Recognition of a RelE/StbE family toxin by an antibody Fv

The target was a type II toxin-antitoxin mRNA interferase of the RelE/StbE family, from Peptoniphilaceae: MRVIYSEKSLKSLKKLDKPIQKMIIHYMEKVGQLEEPRARGKALSANLRGFWRYRVSNYRIICEIDDDKLIICVVEVDHRKNIYKC

The first parent was this antibody Fv: VH: QVQLVESGGGVVRPGRSLRLSCAASGFTVSNSGMNWVRQAPGKGLEWVAYISNRRRTKYYRDSVKGRFTISRDDSKNTLYLQMNSLRTEDTAVYYCARLWFSPSDFNSTEDAMSVWGLGTTVTVSS VL: DIVMTQSPLSLSVTPGEPASISCRSSQSLGRGHIVLGVDWYLQKPGHSPQLLIYLVMLQSSGVPDRFSGSGSGTEYTLKISRVEAEDVGVYYCMQRWNPPYTFGQGTKLEIK

Computed backbone of the complex, before any changes:
């Protein structure tokens, strides 16, 4: 699947140290190359139902996966301490 | 440490064929999508072709579609561009490039995002 | 095909002064709040191109902080806060939203 990023997620990534930015970007590209992106990460529930979550270092990567368009959209990148604020 | 080296350029007449090679070192060429990009004398960059890391997907610019074929030999870690029915407008320096990194191996520790070769010159003239 | 149009095509800058290069796409390179891959390359005289900025605004390794990218929709900008002599060359934007992938026509930066 093709991995794409929201403006919010790119702004969050830009604030991170460059090695961490690259680590997150490379991880998501690897996820996009899987036959099944959901072989990694976990489904979210409650107020985040329908989203999928990956972990890289101390960060959570919140995604929408569109099987029809073959797109994984990274919508949020948060430090683990600040995750689930809506 | 990561490097791409193109070869196979030369001077040929219109209608002839050439095969460009691109040897990769310091990374596995099959681990990411790969591209050919060309630059005519005194002109800008022009994307030519793409091959995905799984070989299932190939894209071509319209002006080369049906004449050029991108391919890869994983045992030699080498990218190819087969150029048939060459035209004078195909005259350019041809670069092989990893324009963006799209790895499929979760154990990869490779750091480089983009890698370009030095280019090989193709001249098509009467 | 998505056409990428750069402006200006040529730029002459006094060292230490800022520079700005725009790149306009013939179609939106995003959907709603989603921003897509616009990358910026520099080709120094006699050299292969090198990546400066990827995914609109992220700096490649080894790229000085004086280079920054921004944009969304159809309009994207590369800024150099203080031009140095080593920045001479031709700057290209590239879209990787839809194949065929396309470069802008290039912006030649020179020192005045």
């Amino acid at each position: 699947m093709r991995v794409i990023y929201s403006e919010k997620s790119l702004k969050s990534l830009k604030k991170l140290d460059k090695p961490i930015q690259k680590m997150i970007i490379h991880y998501m590209e690897k996820v996009g190359q899987l036959e099944e992106p959901r072989a990694r990460g976990k489904a979210l529930s409650a107020n985040l139902r329908g989203f999928w979550r990956y972990r890289v270092s101390n960060y959570r990567i919140i995604c929408e996966i569109d099987d029809d368009k073959l797109i994984i959209c990274v919508v949020e990148v948060d430090h683990r301490k600040n995750i689930y604020k809506c | 440490q990561v490097q791409l080296v193109e070869s196979g350029g030369g001077v040929v007449r219109p209608g002839r064929s050439l095969r460009l090679s691109c040897a990769a070192s310091g990374f596995t060429v099959s681990n990411s999508g790969m591209n050919w990009v060309r630059q005519a004398p005194g002109k800008g960059l022009e994307w030519v072709a793409y091959i995905s890391n799984r070989r299932r997907t190939k894209y071509y610019r319209d002006s080369v579609k049906g004449r050029f074929t991108i391919s890869r030999d994983d045992s030699k870690n080498t990218l190819y561009l087969q150029m048939n029915s060459l035209r004078t407008e195909d005259t350019a320096v041809y670069y092989c490039a990893r324009l963006w990194f799209s790895p499929s191996d979760f154990n990869s520790t490779e750091d480089a995002m983009s890698v370009w070769g030095l280019g090989t010159t193709v001249t098509v003239s009467s | 095909d998505i056409v990428m149009t750069q402006s200006p095509l040529s730029l002459s800058v006094t060292p230490g002064e800022p520079a700005s290069i725009s790149c306009r796409s013939s179609q939106s390179l995003g959907r709603g709040h989603i921003v897509l891959g616009v990358d910026w390359y520099l080709q120094k005289p006699g050299h292969s191109p090198q990546l400066l900025i990827y995914l609109v605004m992220l700096q490649s390794s080894g790229v000085p902080d004086r280079f920054s990218g921004s944009g969304s929709g159809t309009e994207y900008t590369l800024k150099i806060s203080r031009v140095e002599a080593e920045d001479v060359g031709v700057y290209y934007c590239m879209q990787r939203w839809n194949p065929p992938y396309t470069f802008g026509q290039g912006t030649k930066l020179e020192i005045k």

The target site combined a helical face, including Leu10, Leu13, Lys14, Lys22, Ile25, His26 and Gln33, with strands bearing Arg2, Ile4, Tyr5 and Cys73 to Val75. Numbering is sequential along each chain, and residues not marked heavy or light belong to the target. All structures and outcomes were computed, and none was confirmed by experiment.

1. Heavy S108D + light Y54L replaced a serine that made a backbone hydrogen bond with Lys30 and a framework tyrosine that lay against Ile25. The candidate was predicted to be a far weaker binder than the parent. It could not be placed reliably on the target, so no contacts explained the loss.

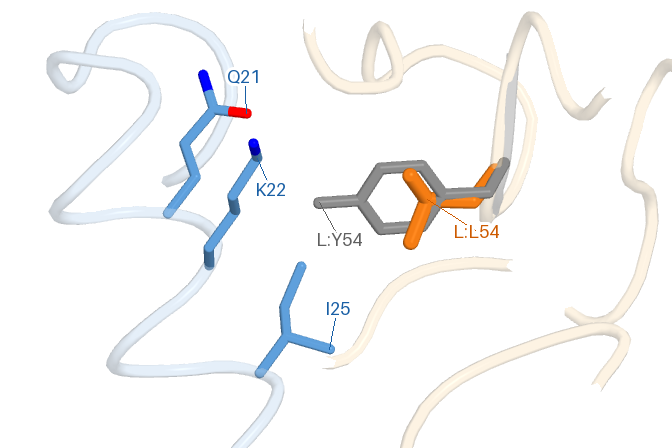
Light Y54L beside target Gln21, Lys22 and Ile25, with the old side chain gray, the new one orange and target residues blue. Throughout, dashed lines are the polar contacts of just the one model drawn; only those that persist from model to model count as bonds in the text.

2. Heavy S102M + heavy D111Y altered CDR-H3 residues that hydrogen-bonded to Gln33 and formed a salt bridge with Lys22, respectively. The modelled result was essentially no change in binding, and the parent stayed. The methionine rested on Gln33, the tyrosine met Met23 and His26, and heavy Phe101 reached Ile25. New packing apparently offset the lost polar bonds.

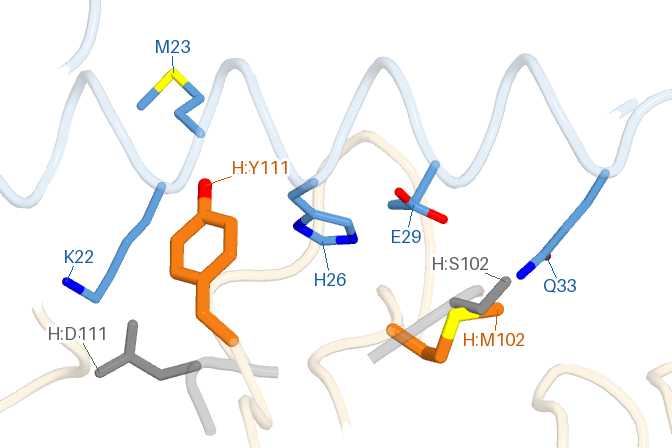
Heavy S102M + heavy D111Y with target Lys22, Met23, His26, Glu29 and Gln33.

3. Heavy S108P + heavy M113K changed the serine bonded to Lys30 and a methionine that grazed Lys22, Ile25 and His26. Given this pair, the Fv was expected to bind far worse, and the parent was kept. No dependable pose emerged. Proline may have distorted the loop, or the new lysine may have been repelled by Lys22.

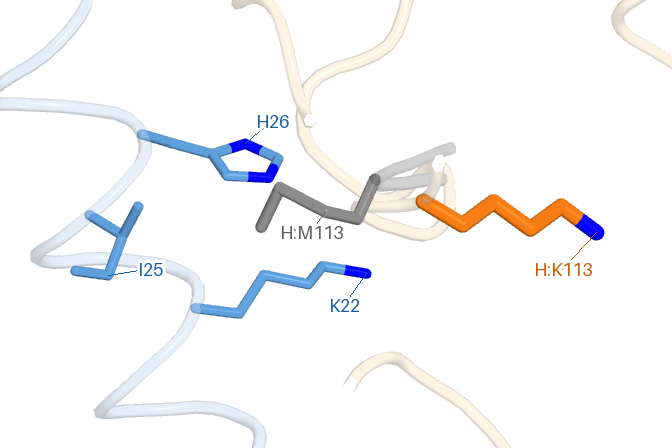
Heavy M113K with target Lys22, Ile25 and His26.

4. Light R31D + light Y54I reversed a positive charge near Lys69 and replaced the tyrosine on Ile25. The pair was predicted to be roughly neutral and was not adopted. Neither new residue held a steady contact. The pose shifted, and light Ile34 left Ile4 and Cys73 for a backbone bond with Tyr5. Any relief of repulsion was perhaps cancelled by lost packing.

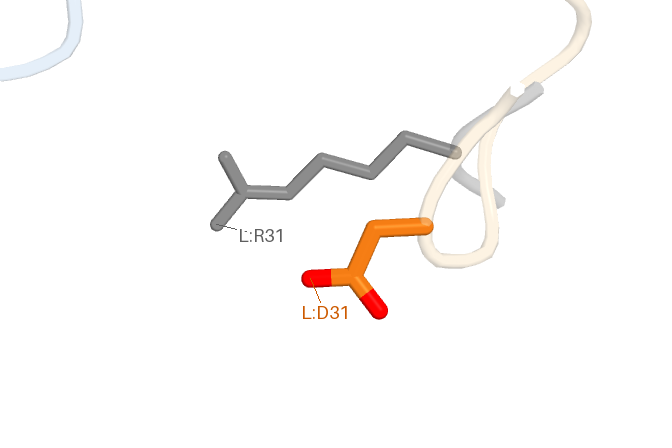
Light R31D, with the old binder laid onto the new pose and no target residue near enough to draw.

5. Heavy S104H + light M57Q replaced a serine against Gln33 and a CDR-L2 methionine spanning Leu10, Lys11 and Lys14. Computed engagement faded sharply, and the parent remained. The binding geometry became uncertain. Glutamine may have been too polar for the leucine and the lysines' aliphatic stems, although the bulkier histidine could also have contributed.

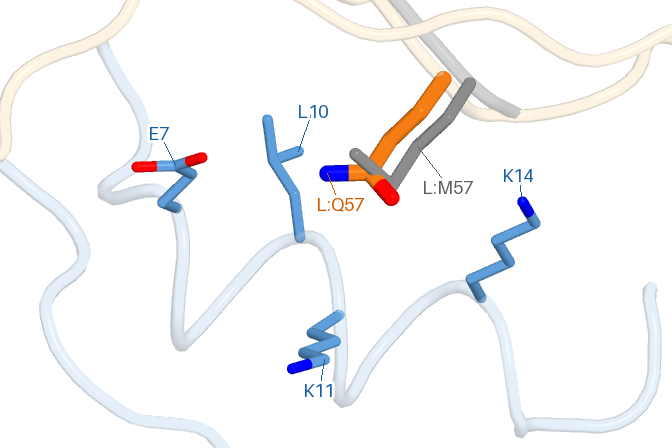
Light M57Q with target Glu7, Leu10, Lys11 and Lys14.

6. Light R31K + light L58D changed the arginine near Lys69 and a leucine seated on Leu13, Lys14 and Ile25. Binding was expected to be far weaker than that of the parent, which was retained. No convincing pose was found. Since the lysine conserved charge, the likelier cause was the cost of burying a carboxylate against nonpolar side chains.

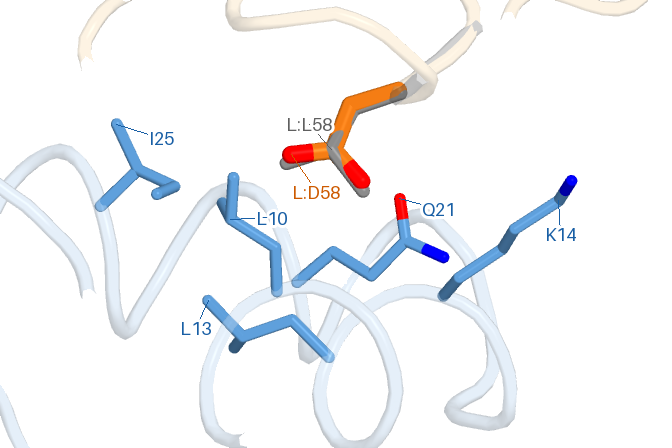
Light L58D laid onto the parent's pose, with target Leu10, Leu13, Lys14, Gln21 and Ile25.

7. Heavy S104N + light S61A replaced serines that respectively touched Gln33 and hydrogen-bonded to Lys22. The candidate was modelled as an about equally effective binder and was set aside. The asparagine only brushed Gln33 and the alanine made no lasting contact, while light Ile34 gained Ser6. Neither serine appeared essential.

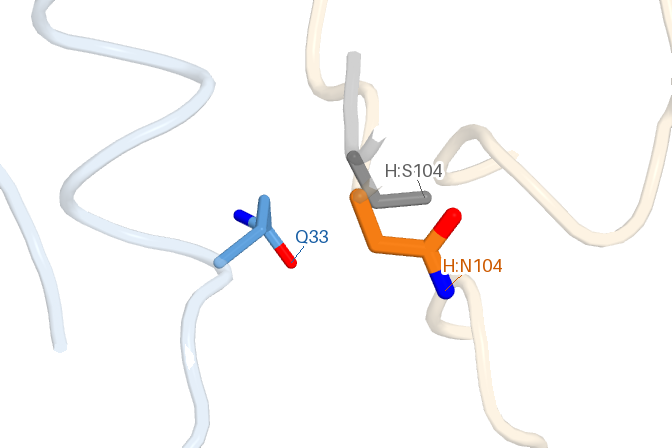
Heavy S104N with target Gln33.

8. Heavy D105P + heavy F106Y altered an aspartate that skimmed Lys30 and a phenylalanine that lay among Tyr27, Lys30, Val31, Leu34 and Arg40, with a backbone bond to Lys30. The predicted result was little change in binding, so the parent stood. The proline met His26, the tyrosine had no stable partner, and the heavy-chain links from Ser102 to Gln33 and from Asp111 to Lys22 disappeared. The phenylalanine's broad contact may have mattered less than it seemed.

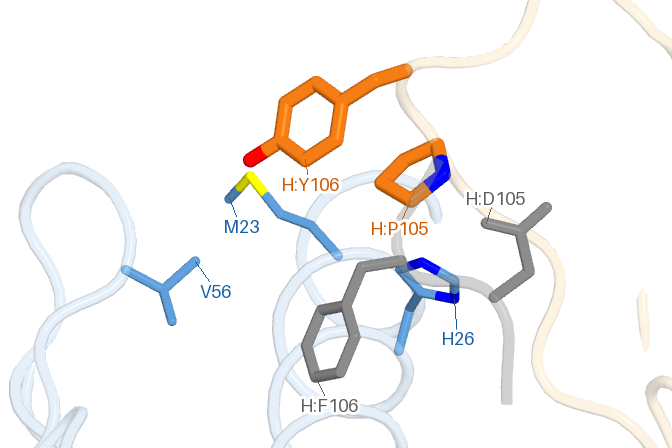
Heavy D105P + heavy F106Y with target Met23, His26 and Val56, the old binder laid onto the new pose.

9. Light V35H + light L58Q replaced a CDR-L1 valine, which touched Glu7 and Leu10 and paired backbones with Tyr5, and the leucine on Leu13, Lys14 and Ile25. So modified, the Fv was predicted to bind much worse, and the pair was dropped. Its placement was unresolved. Both substitutions put polar groups against the target's leucines, plausibly weakening hydrophobic packing.

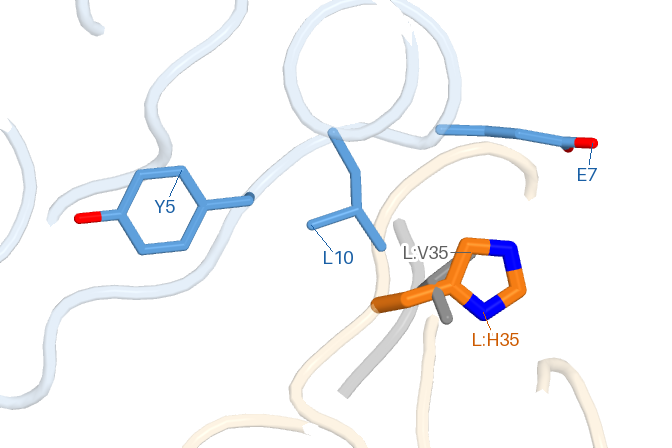
Light V35H with target Tyr5, Glu7 and Leu10.

10. Heavy F101R + light W97F changed a phenylalanine against His26 and a CDR-L3 tryptophan with a backbone bond to Arg2. The pair was predicted to be strongly detrimental and was discarded. No trustworthy pose remained. Arginine may have suited the lysine-rich helix poorly, but the smaller light-chain ring could have shared the blame.

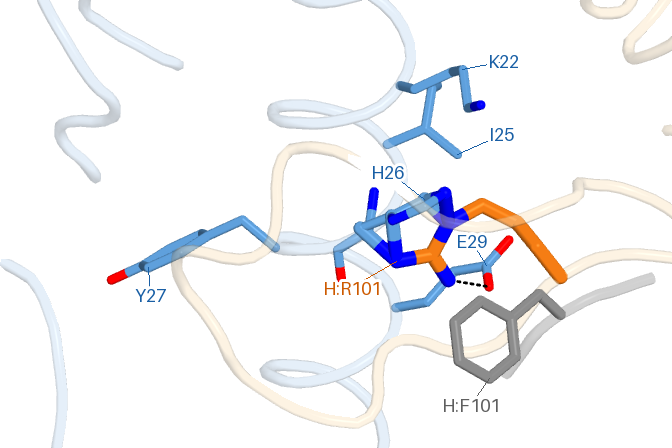
Heavy F101R with target Lys22, Ile25, His26, Tyr27 and Glu29.

11. Heavy P103I + heavy F106Y replaced a proline on Glu29 and Lys30 and the phenylalanine in the patch around Val31. Modelled engagement intensified, and this candidate became the parent. The isoleucine lay against Gln33 and the tyrosine against His26. Heavy Phe101 gained Lys22 and Ile25, while heavy Ser102 traded Gln33 for a backbone bond with His26. Removing the proline may have let CDR-H3 settle along the helix, though neither substitution was tested alone.

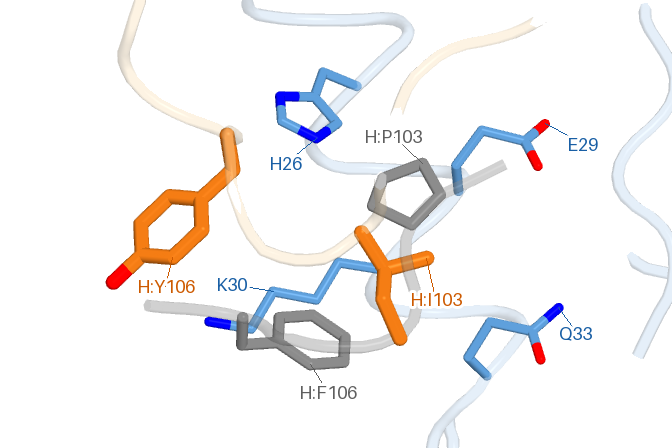
Heavy P103I + heavy F106Y with target His26, Glu29, Lys30 and Gln33, the old binder laid onto the new pose.

12. Light H33N + light I34F changed a histidine that touched Ser6 and paired backbones with Glu7, and an isoleucine on Ile4 and Cys73. Far stronger binding was predicted, and the candidate became the parent. The asparagine made only glancing contact, but the phenylalanine covered Ile4, Tyr5, Ser6, Cys73, Val74 and Val75. Light Arg31 gained a salt bridge with Asp66 and light Trp97 reached Ile4, although light Val35 lost its packing. The larger ring probably covered the nonpolar strand surface better, but its share was not isolated.

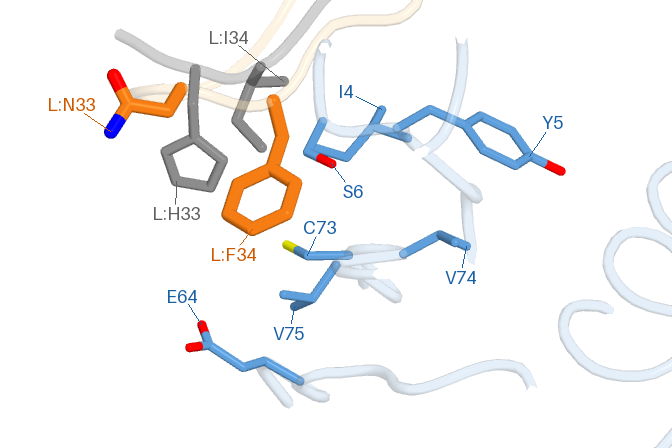
Light H33N + light I34F with target Ile4, Tyr5, Ser6, Glu64, Cys73, Val74 and Val75.

13. Light L55F + light S61T enlarged a leucine on Tyr5, Leu10 and Ile25 and a serine at the fringe of Lys18 and Lys22. The candidate was computed to be a weaker binder, and the parent was kept. The phenylalanine retained the same partners, while the threonine grazed Lys22. The contacts did not explain the decline, though the ring may have crowded a filled space.

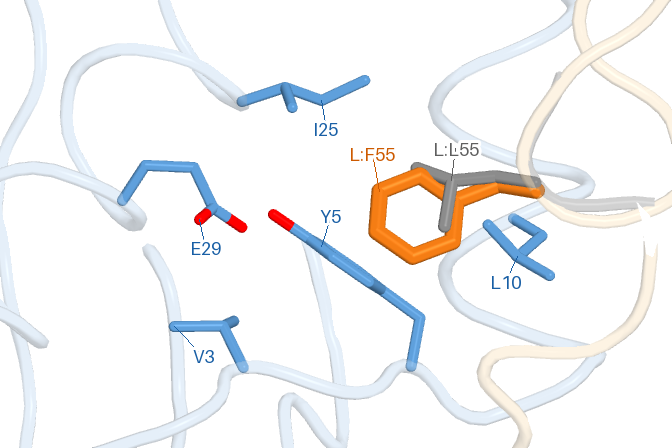
Light L55F with target Val3, Tyr5, Leu10, Ile25 and Glu29.

14. Heavy S102T + light M57E replaced the serine bonded to His26 and the methionine across Leu10, Lys11 and Lys14. The expected result was a large loss of binding, so neither was carried forward. The threonine disengaged, the glutamate scarcely reached the methionine's partners, and heavy Trp100 lost Ile25 and Glu29. As in candidate 5, this patch seemed to need nonpolar packing despite its lysines, although the heavy-chain change may also have mattered.

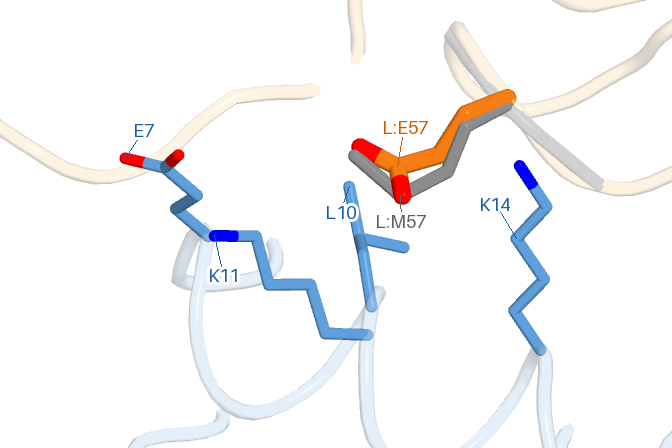
Light M57E with target Glu7, Leu10, Lys11 and Lys14.

15. Light W97V + light N98D changed the tryptophan lying on Arg2 and Ile4 and an asparagine hydrogen-bonded to Arg2. With these substitutions, the Fv was predicted to bind far worse, and the parent stayed. The valine kept only the backbone bond to Arg2, the aspartate formed no steady salt bridge, and light Phe34 lost Val74. Complementary charge apparently could not replace the packing and hydrogen bond.

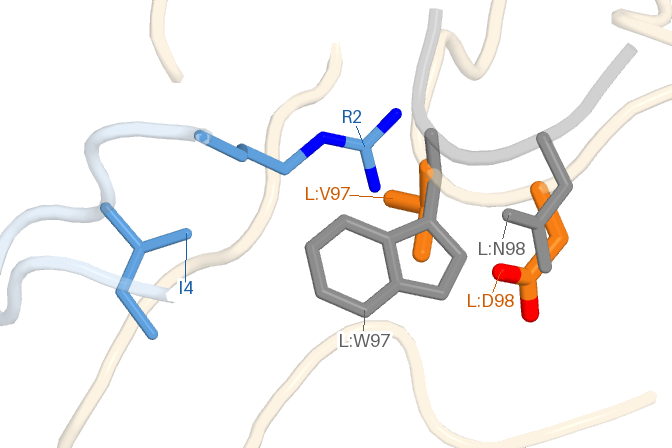
Light W97V + light N98D with target Arg2 and Ile4.

The best design was candidate 12, which carried heavy P103I + heavy F106Y + light H33N + light I34F and was predicted to bind far better than the start, with a confidently modelled interface: VH: QVQLVESGGGVVRPGRSLRLSCAASGFTVSNSGMNWVRQAPGKGLEWVAYISNRRRTKYYRDSVKGRFTISRDDSKNTLYLQMNSLRTEDTAVYYCARLWFSISDYNSTEDAMSVWGLGTTVTVSS VL: DIVMTQSPLSLSVTPGEPASISCRSSQSLGRGNFVLGVDWYLQKPGHSPQLLIYLVMLQSSGVPDRFSGSGSGTEYTLKISRVEAEDVGVYYCMQRWNPPYTFGQGTKLEIK

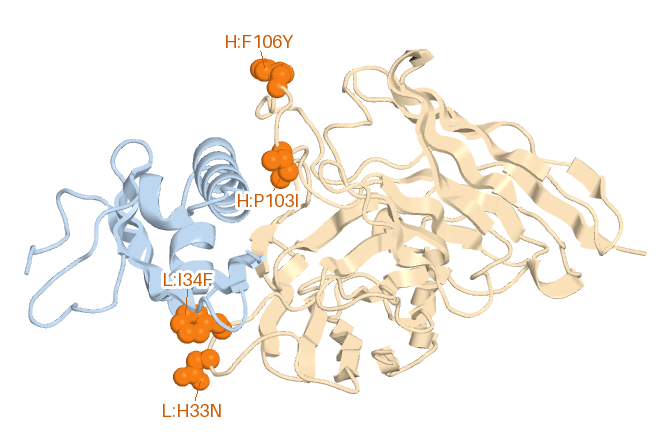
The whole final complex, with the target pale blue, the binder pale orange and side chains that differ from the start as orange spheres.

The predictions favored aromatic cover for the target's strands, with light Phe34 over Ile4 and Cys73 to Val75, and light Trp97 on Arg2 and Ile4. Polar links bordered this packing, from light Asn98 to Arg2, light Arg31 to Asp66 and the light Val35 backbone to Tyr5. Around Leu10 and Leu13, they favored nonpolar, nonaromatic side chains at light Leu55, Met57 and Leu58. The helix from Lys22 to Gln33 was best served by the rings of heavy Trp100 and Phe101, with heavy Ser102 and Ile103 making backbone bonds to His26.

Because substitutions came in pairs, the cautions remained inferences. The predictions disfavored polar or acidic residues at light 57 and 58, a ring at light 55, a smaller residue at light 97, positive charge at heavy 101 or 113, and aspartate or proline at heavy 108. Although the site was rich in lysine, no candidate that added an acidic residue improved predicted binding.